# Mutating a nanobody against a bacterial heme oxygenase

The target was a biliverdin-producing heme oxygenase from Rhizobiaceae: MDLPSRRLHLKNATDAAHRSLDSMIGDFDGVESYQRYLQGMARFRLPVDAWLAARPMPQELDDWRPAIYDDALRADLDDLGLRHPDSLSSFAPPEGDGLIGLLYVLEGSTLGARILAKRAEKLGYRDDCGARHLFSQARNLSNWSAFSERMERVCAYDQQAAVSWANATFEYARQAFESSLDAACPNGRSDQL

The starting binder was a nanobody (VHH) of 119 residues: QLQLVESGGGLVQPGGSLRLSCEASGFTVSDYFMYWYRQAPGKQRELVAFIYQEGITFYADSVKGRFTISRDNAKNTVYLQMNSLRPEDTAIYYCAKTDPSDDPLIKYWGKGTPVTVSS

The predicted pose of the binder on its target:
């Protein structure tokens, strides 16, 4: 009863994918785990944010715009001396209300970002060095709230498209993070196989 | 009874093409994430591509621009068109599925079809 009906349905329909991604991201036990996280996040968000920045939002969202973190992510990579992704992962852009599903995943990450920002801060990263993207997300609760309200007002809402694209967005993110984890995989010693 | 049957593998020269098929029975492919994975000798199994719903596709960086995943719902079959093949593409290719309402780490696997790209 506490959540809007569309938001609650998306949450329930994508919960397994969300938990799987959270488990893969894990805690930031040290600099190496944060570096792997940052590389995965950049691999995920850089192509998605570029796509979002290049287009208008549907009129149903009024003047609302998604938060864009690609510049912050690039600056954070630079601070850690990490290579930017040369080859971005394939991204099939959503159609119709699939965009609502994509945006739900992206904008809904704000609450998780508060926890991750605190963990990054314990490693010495800050909102002006190494963790800009997390602190920016953590401050952006009002944008999430504004999106959530507009999502409930979309005319002729295609729930199946939104759920399908939310799950696909989580799977796309999981694949981006899985690629970062390959460098640290126990089977990463291919000379022994 | 659920079944995934891969076919279309074989021996091909570098630069050549192959089309793999994954025929599914016991479920409707359009309702699930459908994957192609591959495993080279002595290596971990790696994702090649997935398809979900209308128009939702993903490709690993190593195959982008060369491979195309597609689906024929009338035949309940998923395809992998592989062009500009390289020796590095030599592997056993596996079809897999997951239910989006389940843990994405739990997949149902086919038996695989071998592909050899001989230089």

The site centered on the target helix bearing Ser164, Trp165, Asn167, Ala168, Glu171, Tyr172 and Gln175. The binder's CDR1 and CDR2 lay against this helix, while CDR3 also reached target Ala17 and Ser20. Residues are numbered sequentially along each chain, not by an antibody scheme.

Every structure and effect described here came from computational prediction, and none was measured. Each variant was made from the running best, initially the starting design, and compared with it.

## F33L and F50Y

The first variant combined F33L in CDR1 with F50Y in CDR2. Binder Phe33 had rested against target Asn167, Ala168 and Glu171, and Phe50 against Glu171. Predicted affinity diminished greatly versus the running best. No reliable pose emerged, so the loss could not be traced to particular contacts or assigned to either mutation alone.

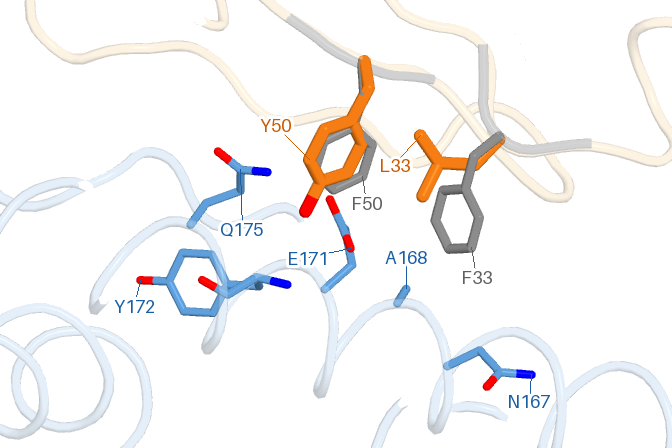
F33L and F50Y overlaid on the earlier pose, with old side chains in gray, new ones in orange, and target Asn167, Ala168, Glu171, Tyr172 and Gln175 in blue. These views use one predicted model apiece and draw its polar contacts as dashes; the text follows the consensus of the predictions, so the two can differ.

## F50R

F50R replaced the binder ring beside target Glu171 with a long, positive side chain. With this change, the modelled hold on the target became far looser, and the binder could not be placed with confidence. Although arginine can pair with glutamate, this position probably needed a nonpolar surface more than a complementary charge.

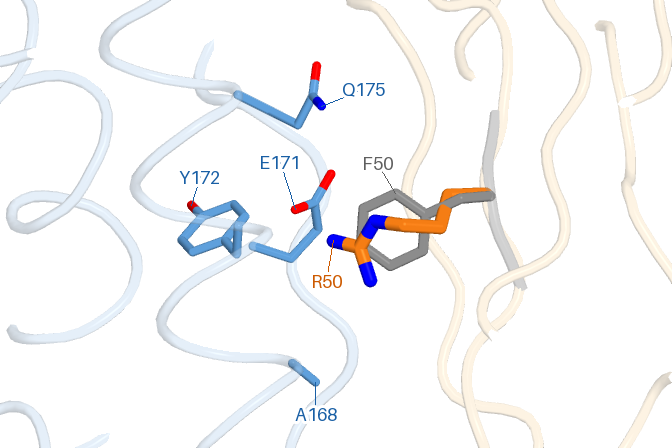
F50R overlaid on the earlier pose, with target Ala168, Glu171, Tyr172 and Gln175.

## Y52E

In CDR2, Y52E exchanged a tyrosine that lay against target Ser164 for glutamate. The computed effect on binding, judged against the running best, was a large reduction. The complex had no dependable geometry, but losing an aromatic surface and bringing a charge into the interface may both have been costly.

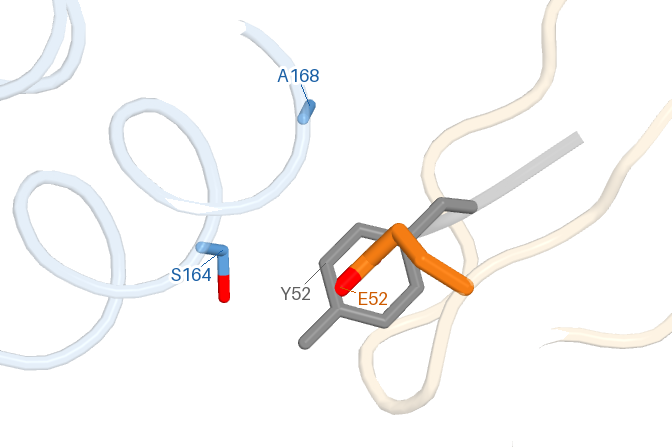
Y52E with target Ser164 and Ala168.

## I56Y

Binder Ile56, in CDR2, contacted target Ser164, Trp165 and Ala168, and I56Y put an aromatic ring in its place. The mutation was predicted to be strongly unfavorable for binding. No convincing pose was obtained, perhaps because the rigid ring was too bulky for the space against the helix.

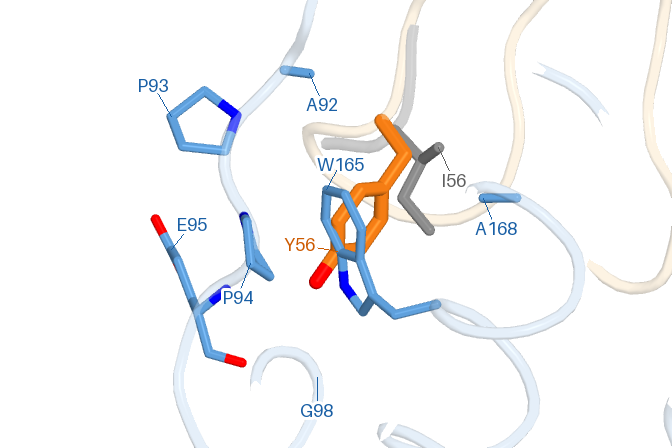
I56Y overlaid on the earlier pose, with target residues including Ala92, Glu95, Trp165 and Ala168.

## Y52V

Y52V replaced the binder tyrosine next to target Ser164 with a small, branched hydrophobic residue. In terms of predicted binding, this was a step backward from the running best. Val52 touched target Ala168 in a shifted pose. Binder Ile56 lost its own contact with Ala168, while the backbone of binder Pro100 gained a hydrogen bond to target Asn167. Together with Y52E, this suggested that the tyrosine ring helped seat the binder.

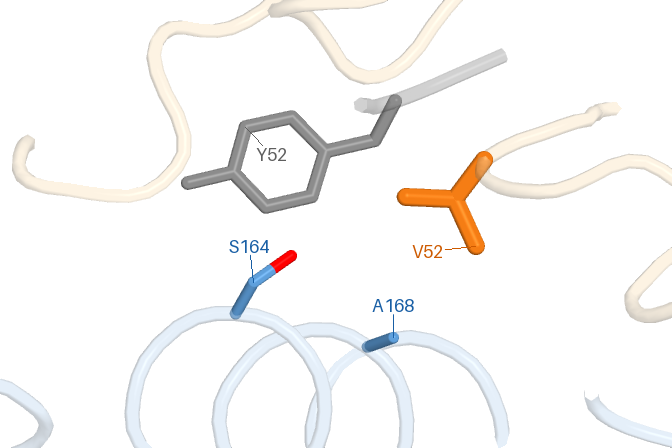
Y52V with target Ser164 and Ala168.

## Y35H

Y35H altered the CDR1 tyrosine that formed a hydrogen bond with target Glu171. The variant's expected affinity sank below that of the running best. His35 kept the hydrogen bond, and binder Lys107 no longer lay near the like charge of target Arg174, so the contacts did not explain the loss.

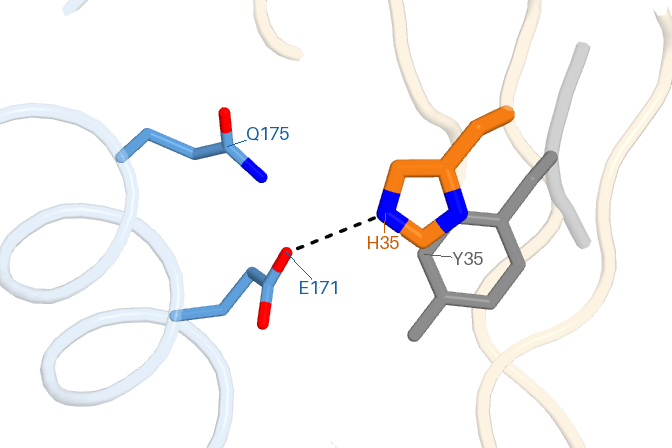
Y35H with target Glu171 and Gln175.

## Q53E

Binder Gln53, in CDR2, leaned on target Ser164, and Q53E turned its amide into a carboxylate. Predicted affinity diminished versus the running best, even though Glu53 made a hydrogen bond to Ser164. The negative charge may have cost more than the bond repaid, since a carboxylate is hard to strip of water and the target site had acidic residues of its own.

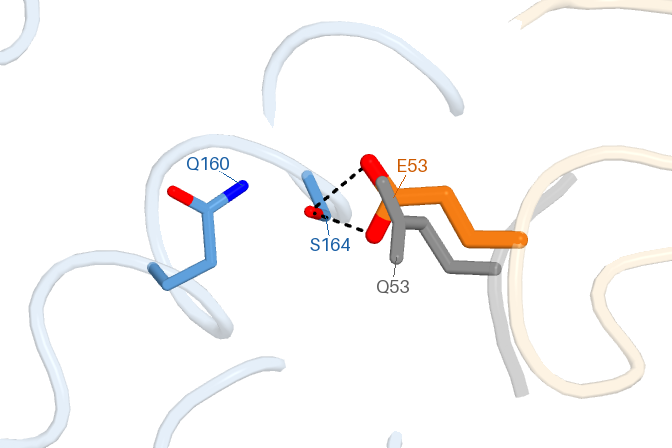
Q53E with target Gln160 and Ser164.

## I56M

I56M put an unbranched, flexible side chain where the binder's isoleucine had met target Ser164, Trp165 and Ala168. The change tightened the modelled hold on the target, and this variant became the running best. Met56 kept the same partners. Elsewhere, binder Phe50 gained contacts with target Tyr172 and Gln175, and the backbone of binder Thr57 formed a hydrogen bond to Tyr172. Methionine probably adapted to the space better than branched isoleucine or rigid tyrosine, letting its neighbors settle against the helix.

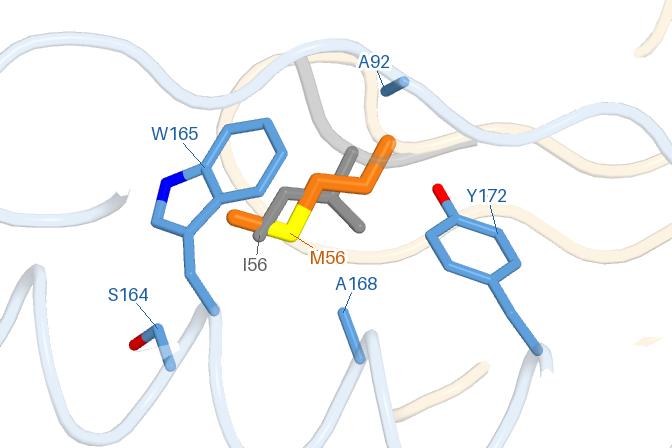
I56M with target Ala92, Ser164, Trp165, Ala168 and Tyr172.

## D102T

D102T removed a negative charge from CDR3, where Asp102 only grazed target Ala16. Its predicted effect on binding was about neutral, and it was not carried forward. Thr102 made equally little contact, and binder Pro104 lost touch with target Arg174. Position 102 appeared too peripheral to matter much.

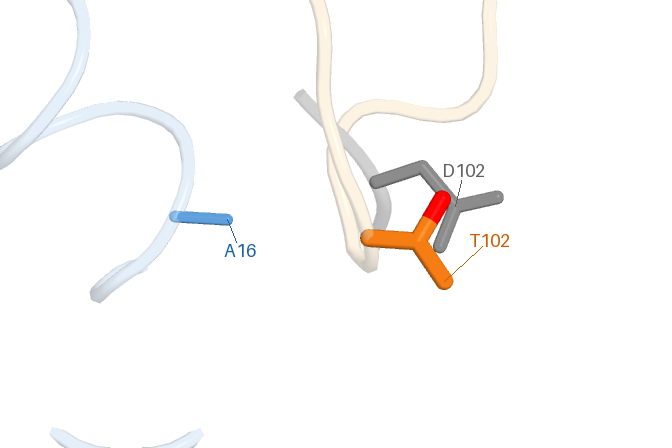
D102T with target Ala16.

## F50H

In the running best, binder Phe50 lay against target Glu171, Tyr172 and Gln175, and F50H substituted a smaller, polar ring. This was computed to be highly unfavorable for binding, and it left no trustworthy pose. As with arginine, and with tyrosine in the double mutant, a more polar side chain may have been a poor replacement for the phenyl ring.

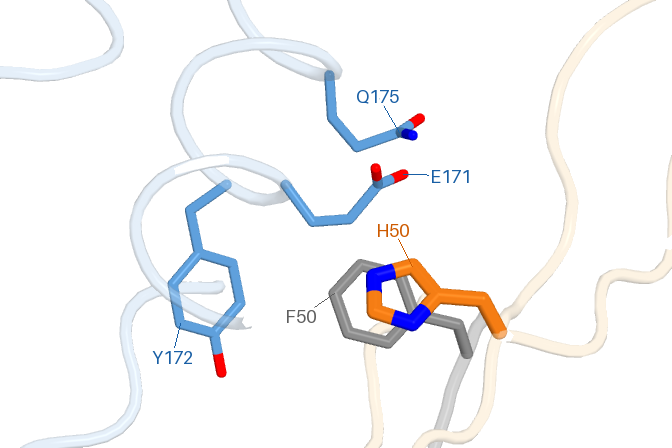
F50H with target Glu171, Tyr172 and Gln175.

## Q53R and F58W

Two CDR2 mutations, Q53R and F58W, came together. Binder Gln53 by now formed a hydrogen bond with target Ser164, and Phe58 touched target Ser90, Tyr172 and Gln175. In terms of predicted binding, the pair was an improvement over the running best, and both were carried forward. Arg53 kept the hydrogen bond and also packed against Ser164, while Trp58 covered Tyr172 and Gln175 but no longer Ser90. A preference for positive charge at position 53 would fit the Q53E result, although this variant alone could not separate the two mutations.

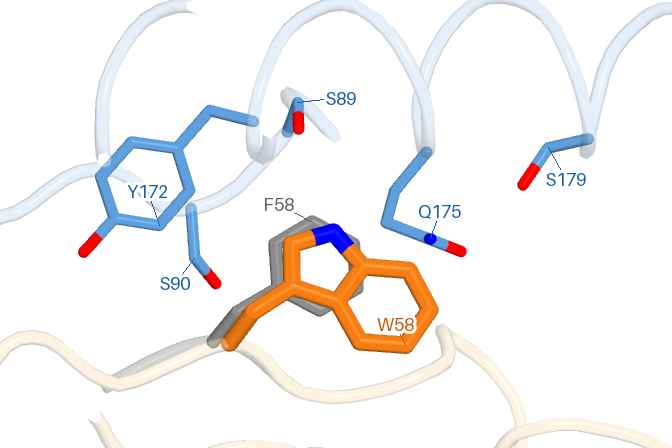
F58W with target Ser89, Ser90, Tyr172, Gln175 and Ser179.

## E54Y

E54Y replaced a CDR2 glutamate that just brushed target Trp165. The variant's expected affinity rose above that of the running best, and the mutation was kept. Tyr54 lay against target Ala161, Ser164 and Trp165 and made a hydrogen bond to the Ala161 backbone. Binder Pro100 and Pro104 picked up contacts with target Asn167 and Ala17, respectively, while binder Lys64 lost a hydrogen bond to the backbone of target Leu88. The gain probably came from covering an underused surface with a ring that could also anchor itself through its hydroxyl.

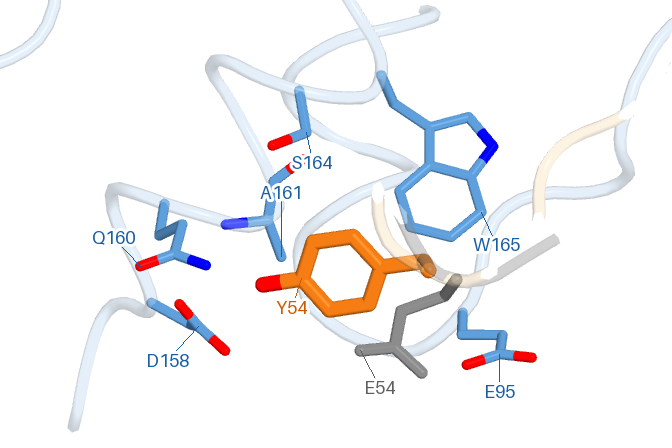
E54Y with target Glu95, Asp158, Gln160, Ala161, Ser164 and Trp165.

## W58F

W58F restored phenylalanine where binder Trp58 rested on target Tyr172 and Gln175. Predicted affinity was essentially retained, and the running best kept Trp58. Phe58 reached the same residues, so either ring seemed sufficient. This pointed to Q53R as the likelier source of the earlier paired gain, though the comparison now included Tyr54.

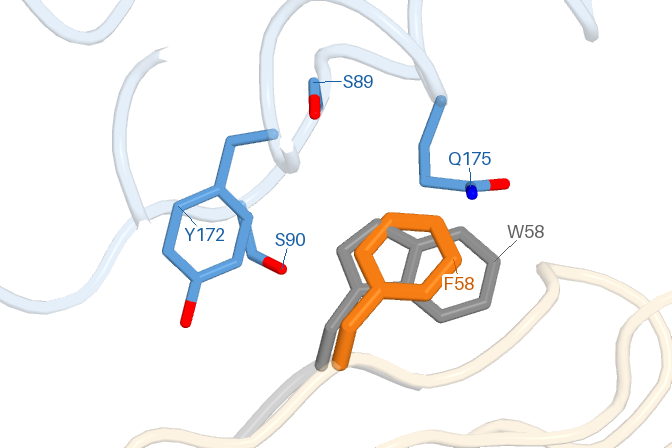
W58F with target Ser89, Ser90, Tyr172 and Gln175.

## F33Y and D103N

F33Y added a hydroxyl to the binder ring that contacted target Asn167, Ala168 and Glu171, while D103N neutralized a CDR3 aspartate that skimmed target Ala16 and Ser20. Together, the changes made the modelled hold far looser. Tyr33 stayed against Glu171 and formed hydrogen bonds to the backbone of Asn167 and Ala168, but the pose shifted, separating binder Tyr52 from Ala168 and binder Pro100 from Asn167. Asn103 remained marginal. The added hydroxyl was therefore the more plausible cause, although neither mutation was tested alone.

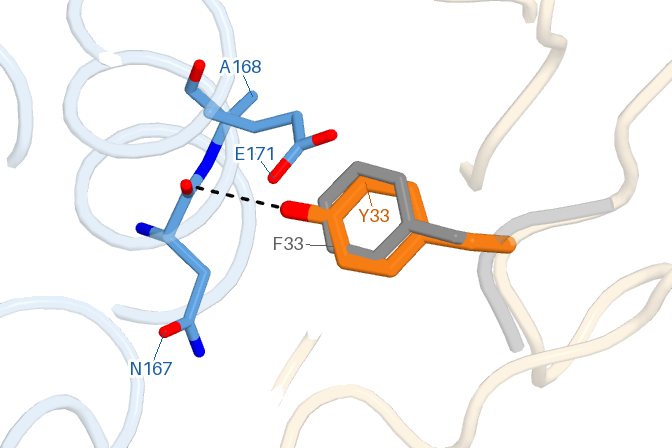
F33Y with target Asn167, Ala168 and Glu171.

## Y35E

Binder Tyr35 both packed against target Glu171 and formed a hydrogen bond with it, and Y35E made this position acidic. The computed effect on binding, judged against the running best, was a reduction. Glu35 sat close to Glu171, binder Phe33 lost its contacts with target Asn167 and Ala168, and binder Pro104 parted from target Arg174. Repulsion between the carboxylates likely contributed, while the loss with histidine suggested that tyrosine's size and shape mattered too.

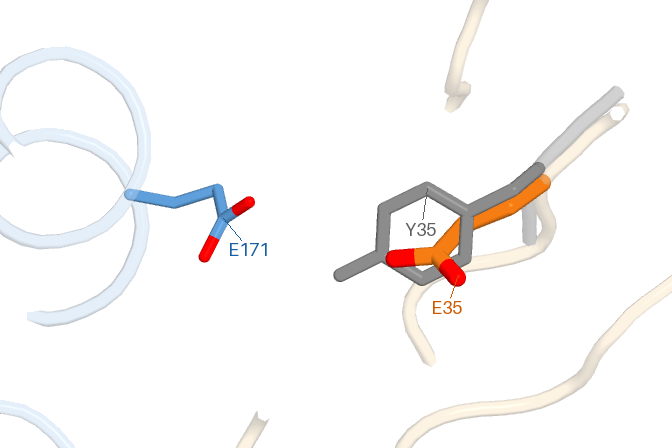
Y35E with target Glu171.

## W58S

W58S replaced the binder ring spanning target Tyr172 and Gln175 with a small, polar side chain. The mutation was predicted to be unfavorable for binding. Ser58 still touched Tyr172 but no longer Gln175, and presumably offered too little of the surface that either aromatic residue supplied.

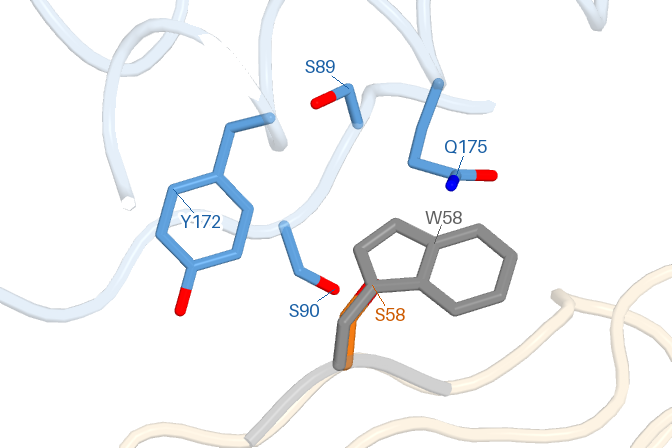
W58S with target Ser89, Ser90, Tyr172 and Gln175.

## F33V

F33V shortened the binder side chain lying across target Asn167, Ala168 and Glu171. In terms of predicted binding, it was a large step backward from the running best, and no pose could be assigned with confidence. This single mutation isolated position 33 and, in line with both double mutants, suggested a close fit for the unsubstituted phenyl ring.

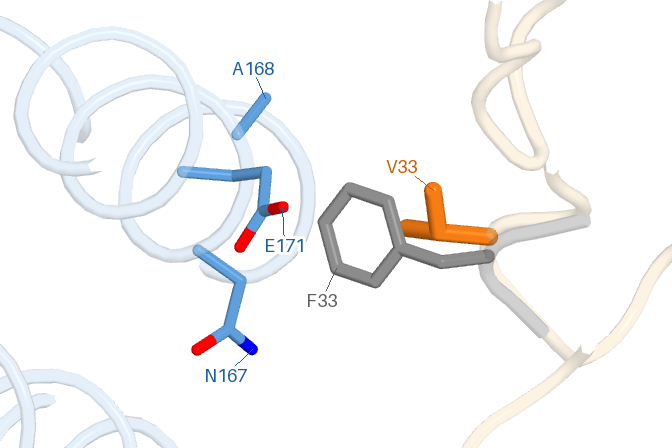
F33V overlaid on the earlier pose, with target Asn167, Ala168 and Glu171.

## The resulting design

The best design overall carried Q53R, E54Y, I56M and F58W: QLQLVESGGGLVQPGGSLRLSCEASGFTVSDYFMYWYRQAPGKQRELVAFIYRYGMTWYADSVKGRFTISRDNAKNTVYLQMNSLRPEDTAIYYCAKTDPSDDPLIKYWGKGTPVTVSS

All four mutations lay in CDR2. The design was predicted to bind far better than the start, and its interface was modelled with confidence.

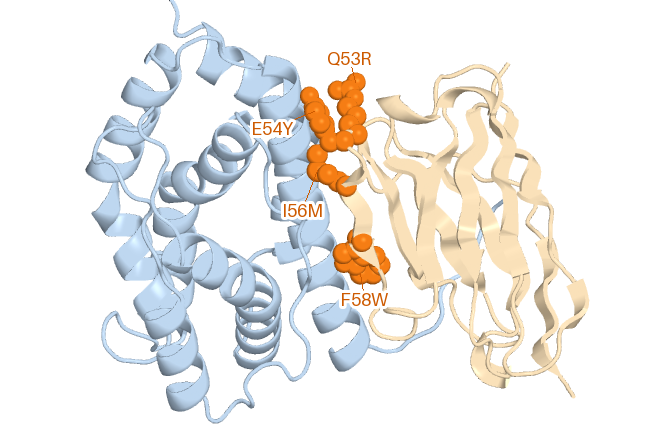
The whole final complex, with the target in pale blue, the binder in pale orange, and side chains that differ from the start as orange spheres.

## What this target wants from a binder

The predictions favored a largely aromatic binder surface along the target helix from Ala161 to Gln175. At its core, binder Phe33 and Phe50 supplied nonpolar rings around target Glu171, Tyr35 formed a hydrogen bond to that glutamate, and Tyr52 covered target Ser164, Asn167 and Ala168.

Around this core, they favored tyrosine at binder position 54 to reach target Ala161 and Trp165, flexible methionine at 56, either phenylalanine or tryptophan at 58, and probably arginine at 53. Peripheral position 102 accepted aspartate or threonine.

The predictions disfavored smaller or more polar replacements at binder positions 33 and 50, loss of tyrosine at 35 or 52, glutamate at 53, a bulky ring at 56, and a small side chain at 58. Several variants gained hydrogen bonds yet fared worse, so a new polar contact seemed worthwhile only when the charge suited the site and the surrounding packing survived.